Target, the hyperosmotically inducible protein from Massilia: MSGNGGPVAQYVDDATITAGVKAAILRESTLKVAEINVETEQGVVQLSGYVGSADSVAAAASVARTVKGVKSVKNDLRLK

Starting design, a 74-residue minibinder: PSRAEIRRRIERLARALERARERLRHAPIPDAVRSGAEDALRALEERRDRITSEDTLPELYDVLAVFQRTLAAH

Co-folded model of the target and the binder:
């Protein structure tokens, strides 16, 4: 059980954020969520993996930023 | 996989999503968590309706697994 201590105006834990980011990526017909690893730590989403185009690299980060609870996105996606 | 096999996998997924939606309706989770979980489930349902190839099924199972873990954590 982790302790309390952060802002609590709206609580969304990292697992919920990860689910939301994967769902948002899933909605994008040009993205393949199976190619994109999503890890969330304290609201910071890290994207990694190999995708087929530079447009997909940019789109994945843009989509992730729209998800409730996401504070920032580290885009480590690479072209394959 | 054949089109018939893909259809059967879609039907199996549809049933799992119906059960997941019922669990979400009654889950004792905070409103903020519920909102995120609802978005994830809706995306799964929308994608289920558009499955056109085998390369989308692993994506759906991956997202469903994360959704299930999110509910289990609460």
């Amino acid at each position: 059980m982790s302790g309390n201590g952060g802002p609590v105006a709206q609580y969304v834990d990292d697992a919920t954020i990860t689910a939301g980011v994967k769902a948002a990526i899933l909605r994008e017909s040009t993205l393949k969520v199976a190619e994109i690893n999503v890890e969330t730590e304290q609201g910071v989403v890290q994207l990694s993996g190999y995708v087929g185009s530079a447009d997909s690299v940019a789109a994945a980060a843009s989509v992730a930023r729209t998800v409730k609870g996401v504070k920032s996105v580290k885009n480590d996606l690479r072209l394959k | 996989p054949s089109r018939a096999e893909i259809r059967r996998r879609i039907e199996r997924l549809a049933r799992a999503l119906e059960r997941a939606r019922e669990r979400l309706r009654h889950a004792p989770i905070p409103d903020a968590v519920r909102s995120g979980a609802e978005d994830a489930l809706r995306a799964l349902e929308e994608r289920r309706d558009r499955i056109t190839s085998e390369d989308t099924l692993p994506e759906l199972y991956d997202v469903l697994a994360v959704f299930q873990r999110t509910l289990a954590a609460h």

The site is a mostly helical face of the target. Small residues (A15, T16, A19, G20, A23) lead to a hydrophobic patch at L26 and V33, with the charged D13, K22, R27 and K32 around them. The binder covers this face with its second and third helices. All structures and binding effects here are model predictions, so experiments might show something different. Each variant is made from the best design so far, called the parent, and compared with it.

## Variant 1: A40Q

A40Q is expected to weaken the complex with the target. Binder A40, on helix 2, only grazes target A19 and A23, and with glutamine there the model finds no reliable pose. A longer, polar side chain probably fits poorly against these two alanines. The parent keeps A40.

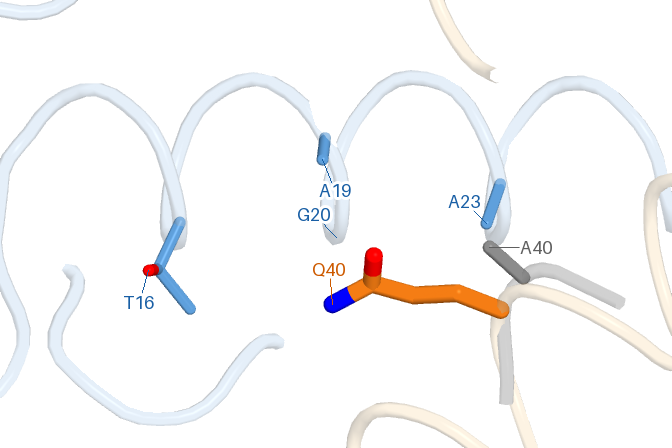
A40Q near target T16, A19, G20 and A23, with the old side chain gray, the new one orange and target residues blue. Only one of the repeated predictions is pictured each time, with dashes for its possible hydrogen bonds; a bond that most other predictions lack is treated as absent in the text.

## Variant 2: G36Q

Consider G36Q: relative to the parent, predicted affinity is raised. Glycine at this helix 2 position hardly reaches target T16. Glutamine hydrogen-bonds to the T16 backbone and rests against target T16 and G20, apparently filling space that glycine leaves empty. Binder V33 also gains contact with T16, while binder A43 loses contact with target A23. G36Q is carried forward.

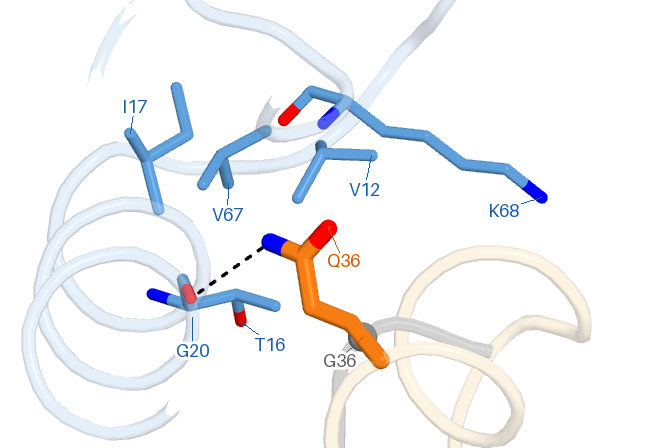
G36Q with target V12, T16, I17, G20, V67 and K68.

## Variant 3: T70A

Should the binder carry T70A, its affinity is predicted to rise sharply. On helix 3, threonine hydrogen-bonds to the backbone of target A15 and touches T16, whereas alanine simply sits against A15. The smaller side chain may let the helices seat better, outweighing the lost bond. Binder A32 and Q36 pick up contacts with target Q10 and V12 respectively, and binder S35 hydrogen-bonds to target K68. T70A joins the parent.

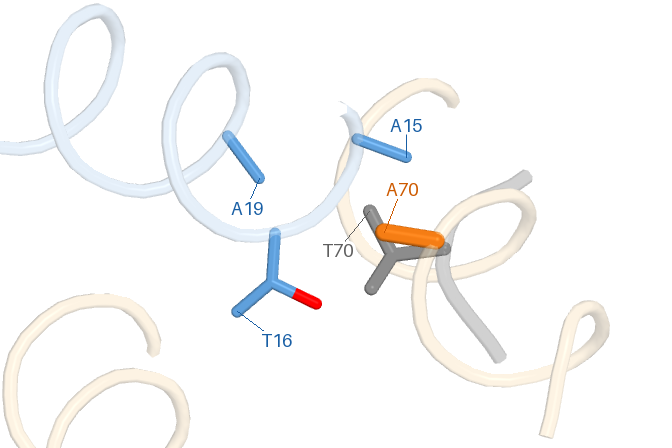
T70A beside target A15, T16 and A19.

## Variant 4: A32S+V63L

Take A32S+V63L, which greatly hurts predicted binding. On helix 2, binder A32 rests on target Q10, while serine only brushes that loop. On helix 3, binder V63 contacts target K22, A23, L26 and V33; leucine gains A19 but gives up L26 and V33. Binder D62 gains a salt bridge to target K22, but hydrogen bonds to the backbones of target R27 and V33 disappear. Leaving the hydrophobic patch is a plausible cause, though neither replacement is tested alone. Neither is kept.

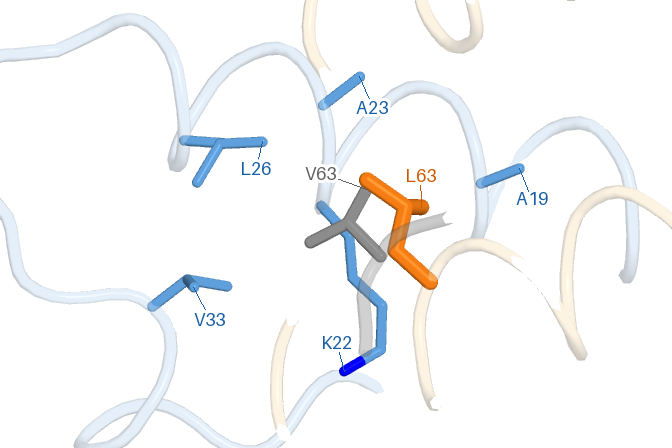
V63L among target A19, K22, A23, L26 and V33.

## Variant 5: A43W

According to the structural model, A43W greatly decreases binding. Binder A43, on helix 2, lies against target A23 and R27, and the tryptophan variant cannot be placed with confidence. A space that suits a methyl group probably has no room for an indole ring. The parent is unchanged.

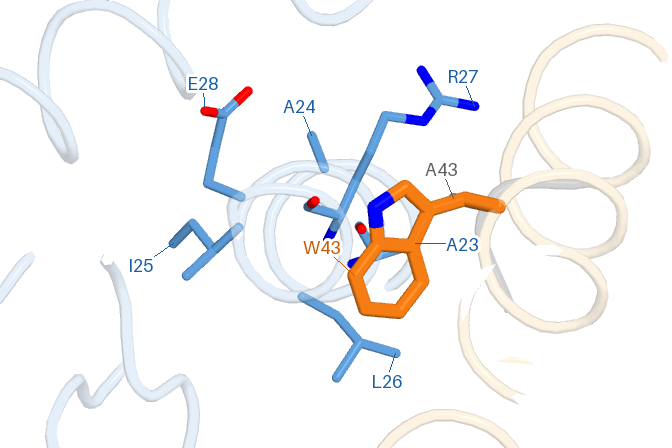
A43W laid onto the parent's pose, with target residues A23 through E28.

## Variant 6: E59F

E59F is expected to weaken the complex severely. Binder E59, on helix 3, lies along target K32, V33 and A34 and hydrogen-bonds to the backbones of the last two. Phenylalanine gives no dependable pose. Its ring cannot replace a carboxylate as a partner for backbone amides, which may explain the loss. E59 stays.

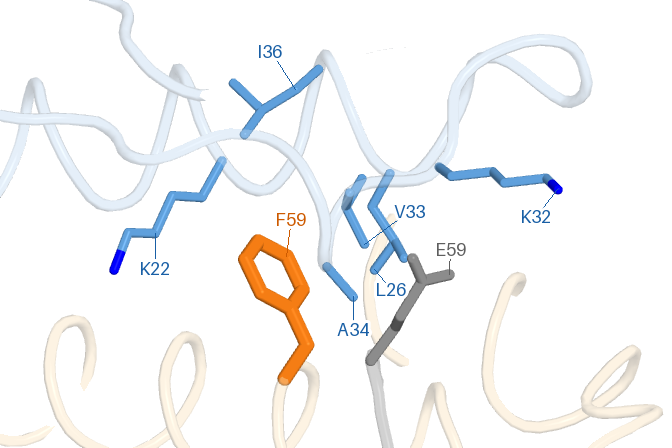
E59F with target K22, L26, K32, V33, A34 and I36.

## Variant 7: F67Y+A70N

Consider F67Y+A70N: computed affinity falls far below the parent's. On helix 3, binder F67 only skims target A19, and binder A70 sits on target A15. The variant has no trustworthy pose. Both replacements add size and polarity opposite small nonpolar residues, so either could be responsible. Both are dropped.

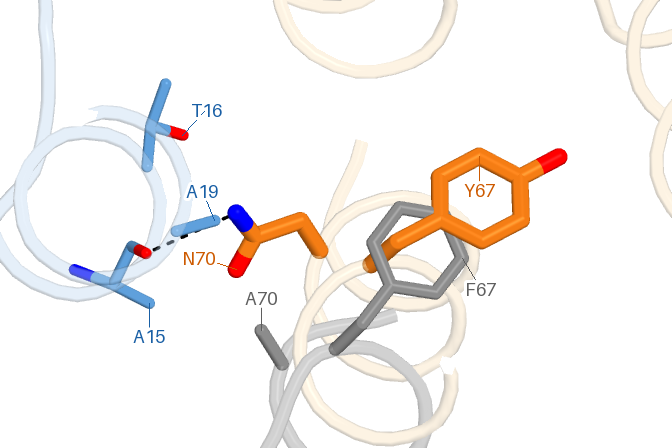
F67Y+A70N opposite target A15, T16 and A19.

## Variant 8: Q36R

Should the binder carry Q36R, its affinity is predicted to fall steeply. In this parent, Q36 nestles among target V12, T16, V67 and K68. Arginine retains K68 and forms a salt bridge with target D13, but the binder shifts, losing its contact with target Q10 and hydrogen bonds to target K68 and R27. The new charge pair seems not to repay the disturbed fit. Q36 stays.

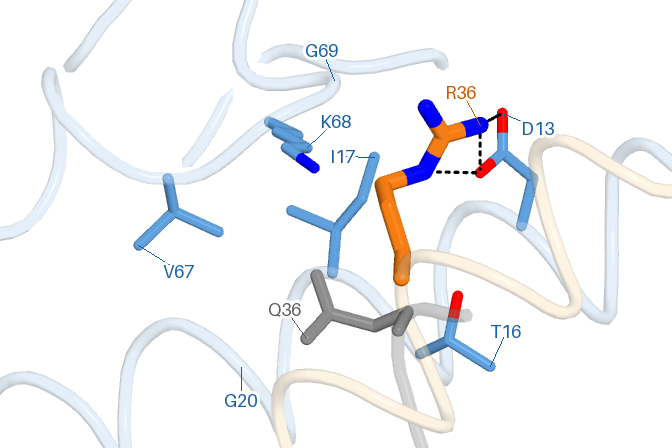
Q36R near target D13, T16, V67 and K68.

## Variant 9: V66A

Take V66A, which helps predicted binding. Valine at this helix 3 position touches target A19 and K22, and alanine touches only A19. Binder D62 now lies against K22, and the backbone of binder D39 hydrogen-bonds to target R27. Against that, binder S35 and R50 lose hydrogen bonds, and binder R42 comes near the like-charged R27. As at position 70, less bulk may let the helix settle. V66A is carried forward.

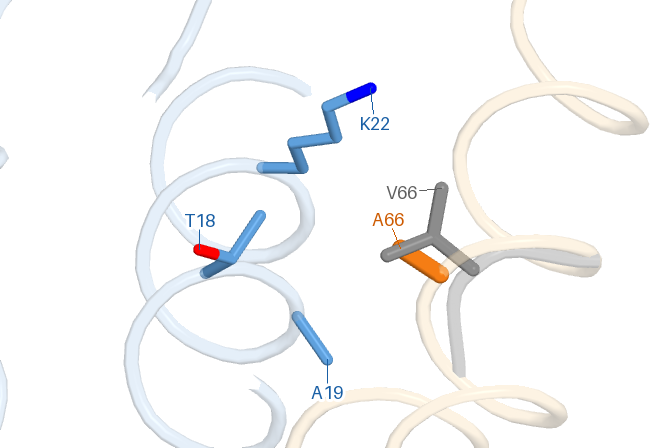
V66A beside target T18, A19 and K22.

## Variant 10: L60N

According to the model, L60N strongly decreases binding. Binder L60, on helix 3, presses against target L26, which asparagine scarcely reaches. The packing of binder D62 against target K22 also goes. A shorter, polar side chain is probably poor cover for the target's leucine. The parent keeps L60.

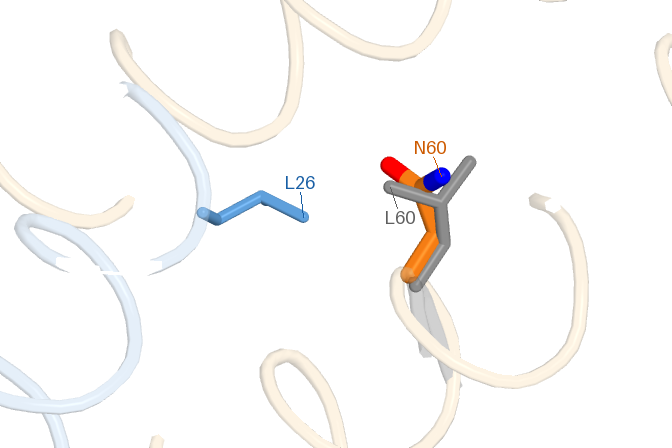
L60N next to target L26.

## Variant 11: V63I+A70H

V63I+A70H is expected to weaken the complex greatly. In the parent, V63 meets target K22, A23, L26 and V33, and A70 meets target A15 and T16. With both enlarged, the model cannot settle on a pose. Crowding at either helix 3 position is plausible, but the two effects cannot be separated. Neither replacement is kept.

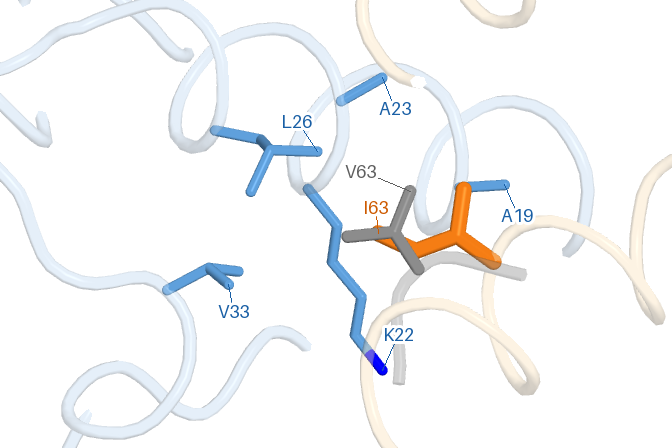
V63I among target A19, K22, A23, L26 and V33.

## Variant 12: D39S

Consider D39S: predicted affinity is about the same as the parent's. This helix 2 residue hydrogen-bonds to target R27 through its own backbone, and serine keeps that bond, which likely explains the tolerance. Binder H74 gains a contact with target D13, to no clear benefit. The parent retains D39.

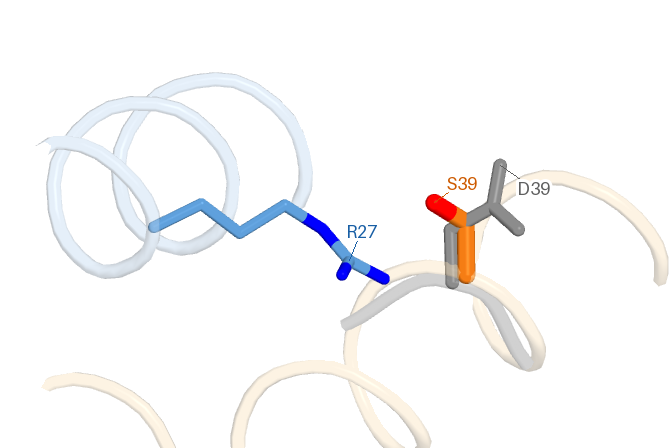
D39S next to target R27.

## Variant 13: L44E

Should the binder carry L44E, its affinity is predicted to drop sharply. Binder L44 leans on target L26 from helix 2, and the glutamate variant has no reliable placement. Putting a carboxylate against leucine probably strips it of water without offering a polar partner in return. L44 stays.

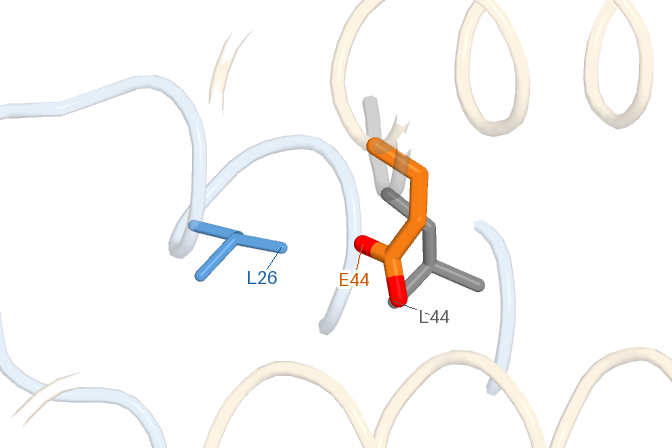
L44E facing target L26.

## Variant 14: D62E

Take D62E, which leaves predicted binding essentially unchanged. Either acid at this helix 3 position forms a salt bridge with target K22. Aspartate also lies against that lysine, whereas the longer glutamate touches target V33. The charge pair seems to tolerate both lengths. The parent keeps D62.

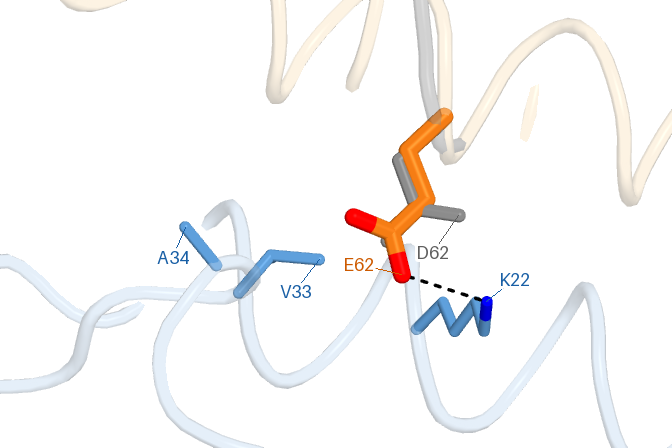
D62E with target K22, V33 and A34.

## Variant 15: V63D

According to the structural model, V63D greatly decreases binding. Binder V63 occupies the space between target K22, A23, L26 and V33, and aspartate there yields no convincing pose. Despite the nearby lysine, these surroundings are largely nonpolar and probably penalize a buried charge. The replacement is dropped.

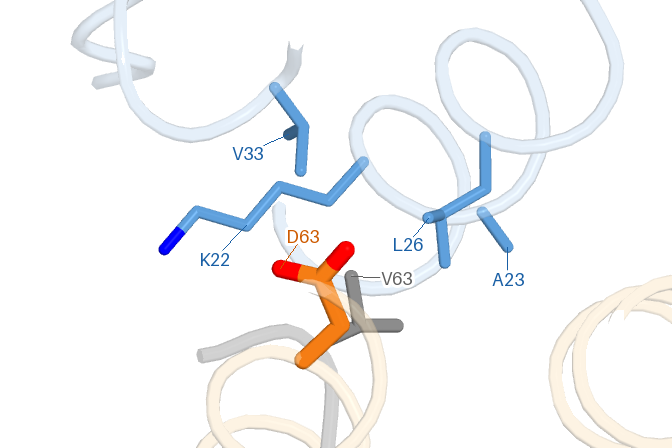
V63D among target K22, A23, L26 and V33.

## Variant 16: R47E+A66L

R47E+A66L is expected to weaken the complex severely. Binder R47, on helix 2, lies along target L26 and hydrogen-bonds to its backbone, while binder A66 rests on target A19. The variant's pose is uncertain. Glutamate cannot donate arginine's hydrogen bond, and leucine adds bulk where trimming is favored, so either or both may be responsible. The parent is unchanged.

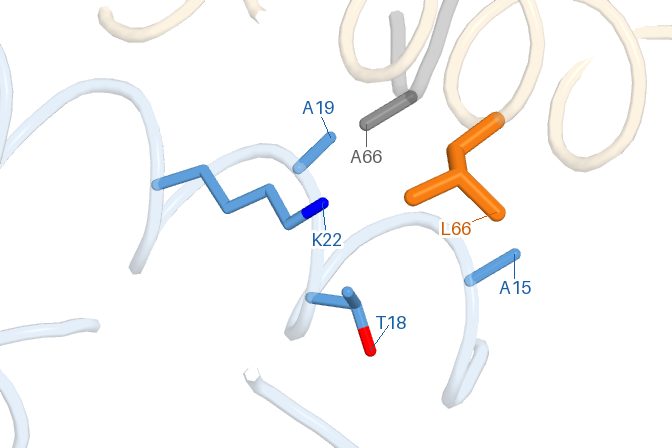
A66L opposite target A15, T18, A19 and K22.

## Variant 17: A40L

Consider A40L: modelled affinity is much lower than the parent's. Leucine makes real contact with target A19 and A23, which alanine only grazes. However, binder A43 loses its packing against A23, as does binder D62 against target K22. Taken with A40Q, this suggests that a larger residue here, polar or not, props the surfaces apart. A40 stays.

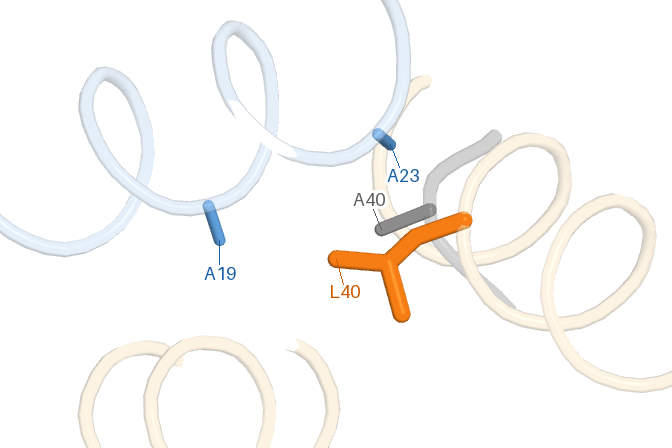
A40L facing target A19 and A23.

## Variant 18: T56D+E59D

Should the binder carry T56D+E59D, its affinity is predicted to rise. Position 56, on helix 3, makes no steady target contact before or after. Binder D59 keeps the hydrogen bonds to the backbones of target V33 and A34 and still lies against K32 and V33, though no longer against A34. Binder D39 gains a salt bridge with target R27, and binder R42 is no longer close to that like charge. Better electrostatics may account for the gain, but neither replacement can be credited alone. Both are carried forward.

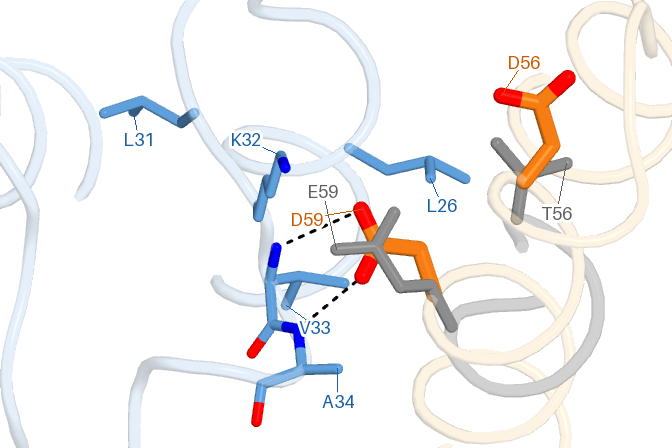
T56D+E59D with target L26, L31, K32, V33 and A34.

## Variant 19: L44Q

Take L44Q, which badly hurts predicted binding. Glutamine still contacts target L26 as leucine does, but the salt bridge from binder D39 to target R27 is lost. Since both glutamine and glutamate fare poorly here, the position appears to need a nonpolar side chain, and contact alone is not enough. The parent keeps L44.

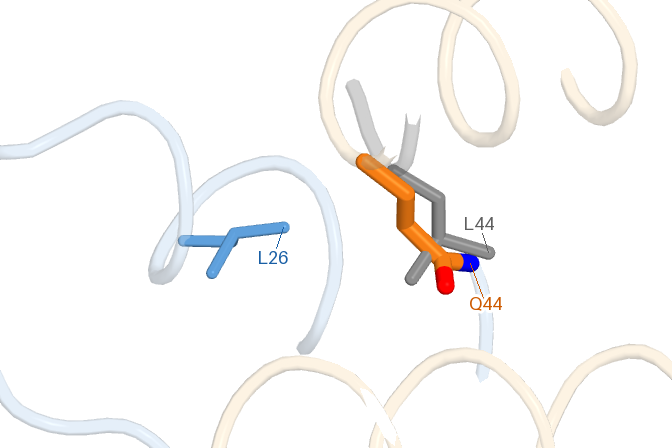
L44Q next to target L26.

## Final design

The best design carries G36Q+T56D+E59D+V66A+T70A: PSRAEIRRRIERLARALERARERLRHAPIPDAVRSQAEDALRALEERRDRITSEDDLPDLYDVLAAFQRALAAH

It is predicted to bind far better than the starting design, and its interface is modelled with confidence.

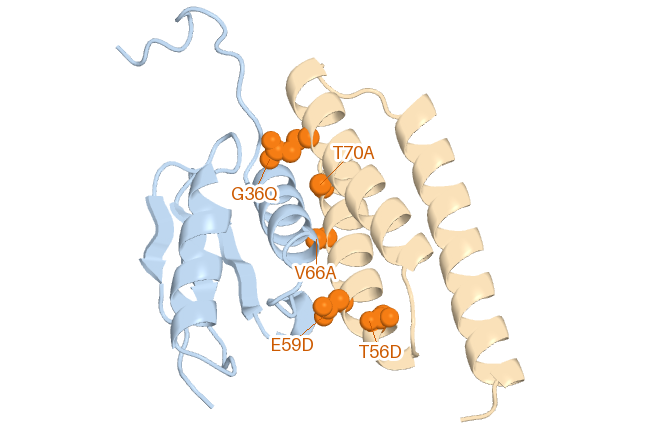
The final complex, with the target pale blue, the binder pale orange and side chains that differ from the start as orange spheres.

## What this target wants

The predictions favor nonpolar cover for target L26 and its neighbors, with leucine at binder positions 44 and 60 and valine at 63. Opposite target A15, A19 and A23, they favor alanine at binder positions 40, 43, 66 and 70, probably because the helices need to lie close together. Binder position 36 has room for more, and glutamine there hydrogen-bonds to the backbones of target T16 and K68.

Polar contacts surround this core. The model favors an acid at binder position 59 to meet the backbone of target V33 and A34, with D59 alongside D56 the best combination tried. Either acid at binder position 62 pairs with target K22. Binder D39 and E46 form salt bridges with target R27, binder R47 bonds to the backbone of target L26, and binder H74 bonds to target D13. Serine is tolerated at 39 in a parent that lacks that salt bridge, and E46, R47 and H74 are not tested individually.

The predictions argue against polar or charged residues at binder positions 44, 60 and 63, extra bulk at the four alanine positions, phenylalanine at 59 and arginine at 36. They suggest judging any added contact by what it costs the rest of the interface.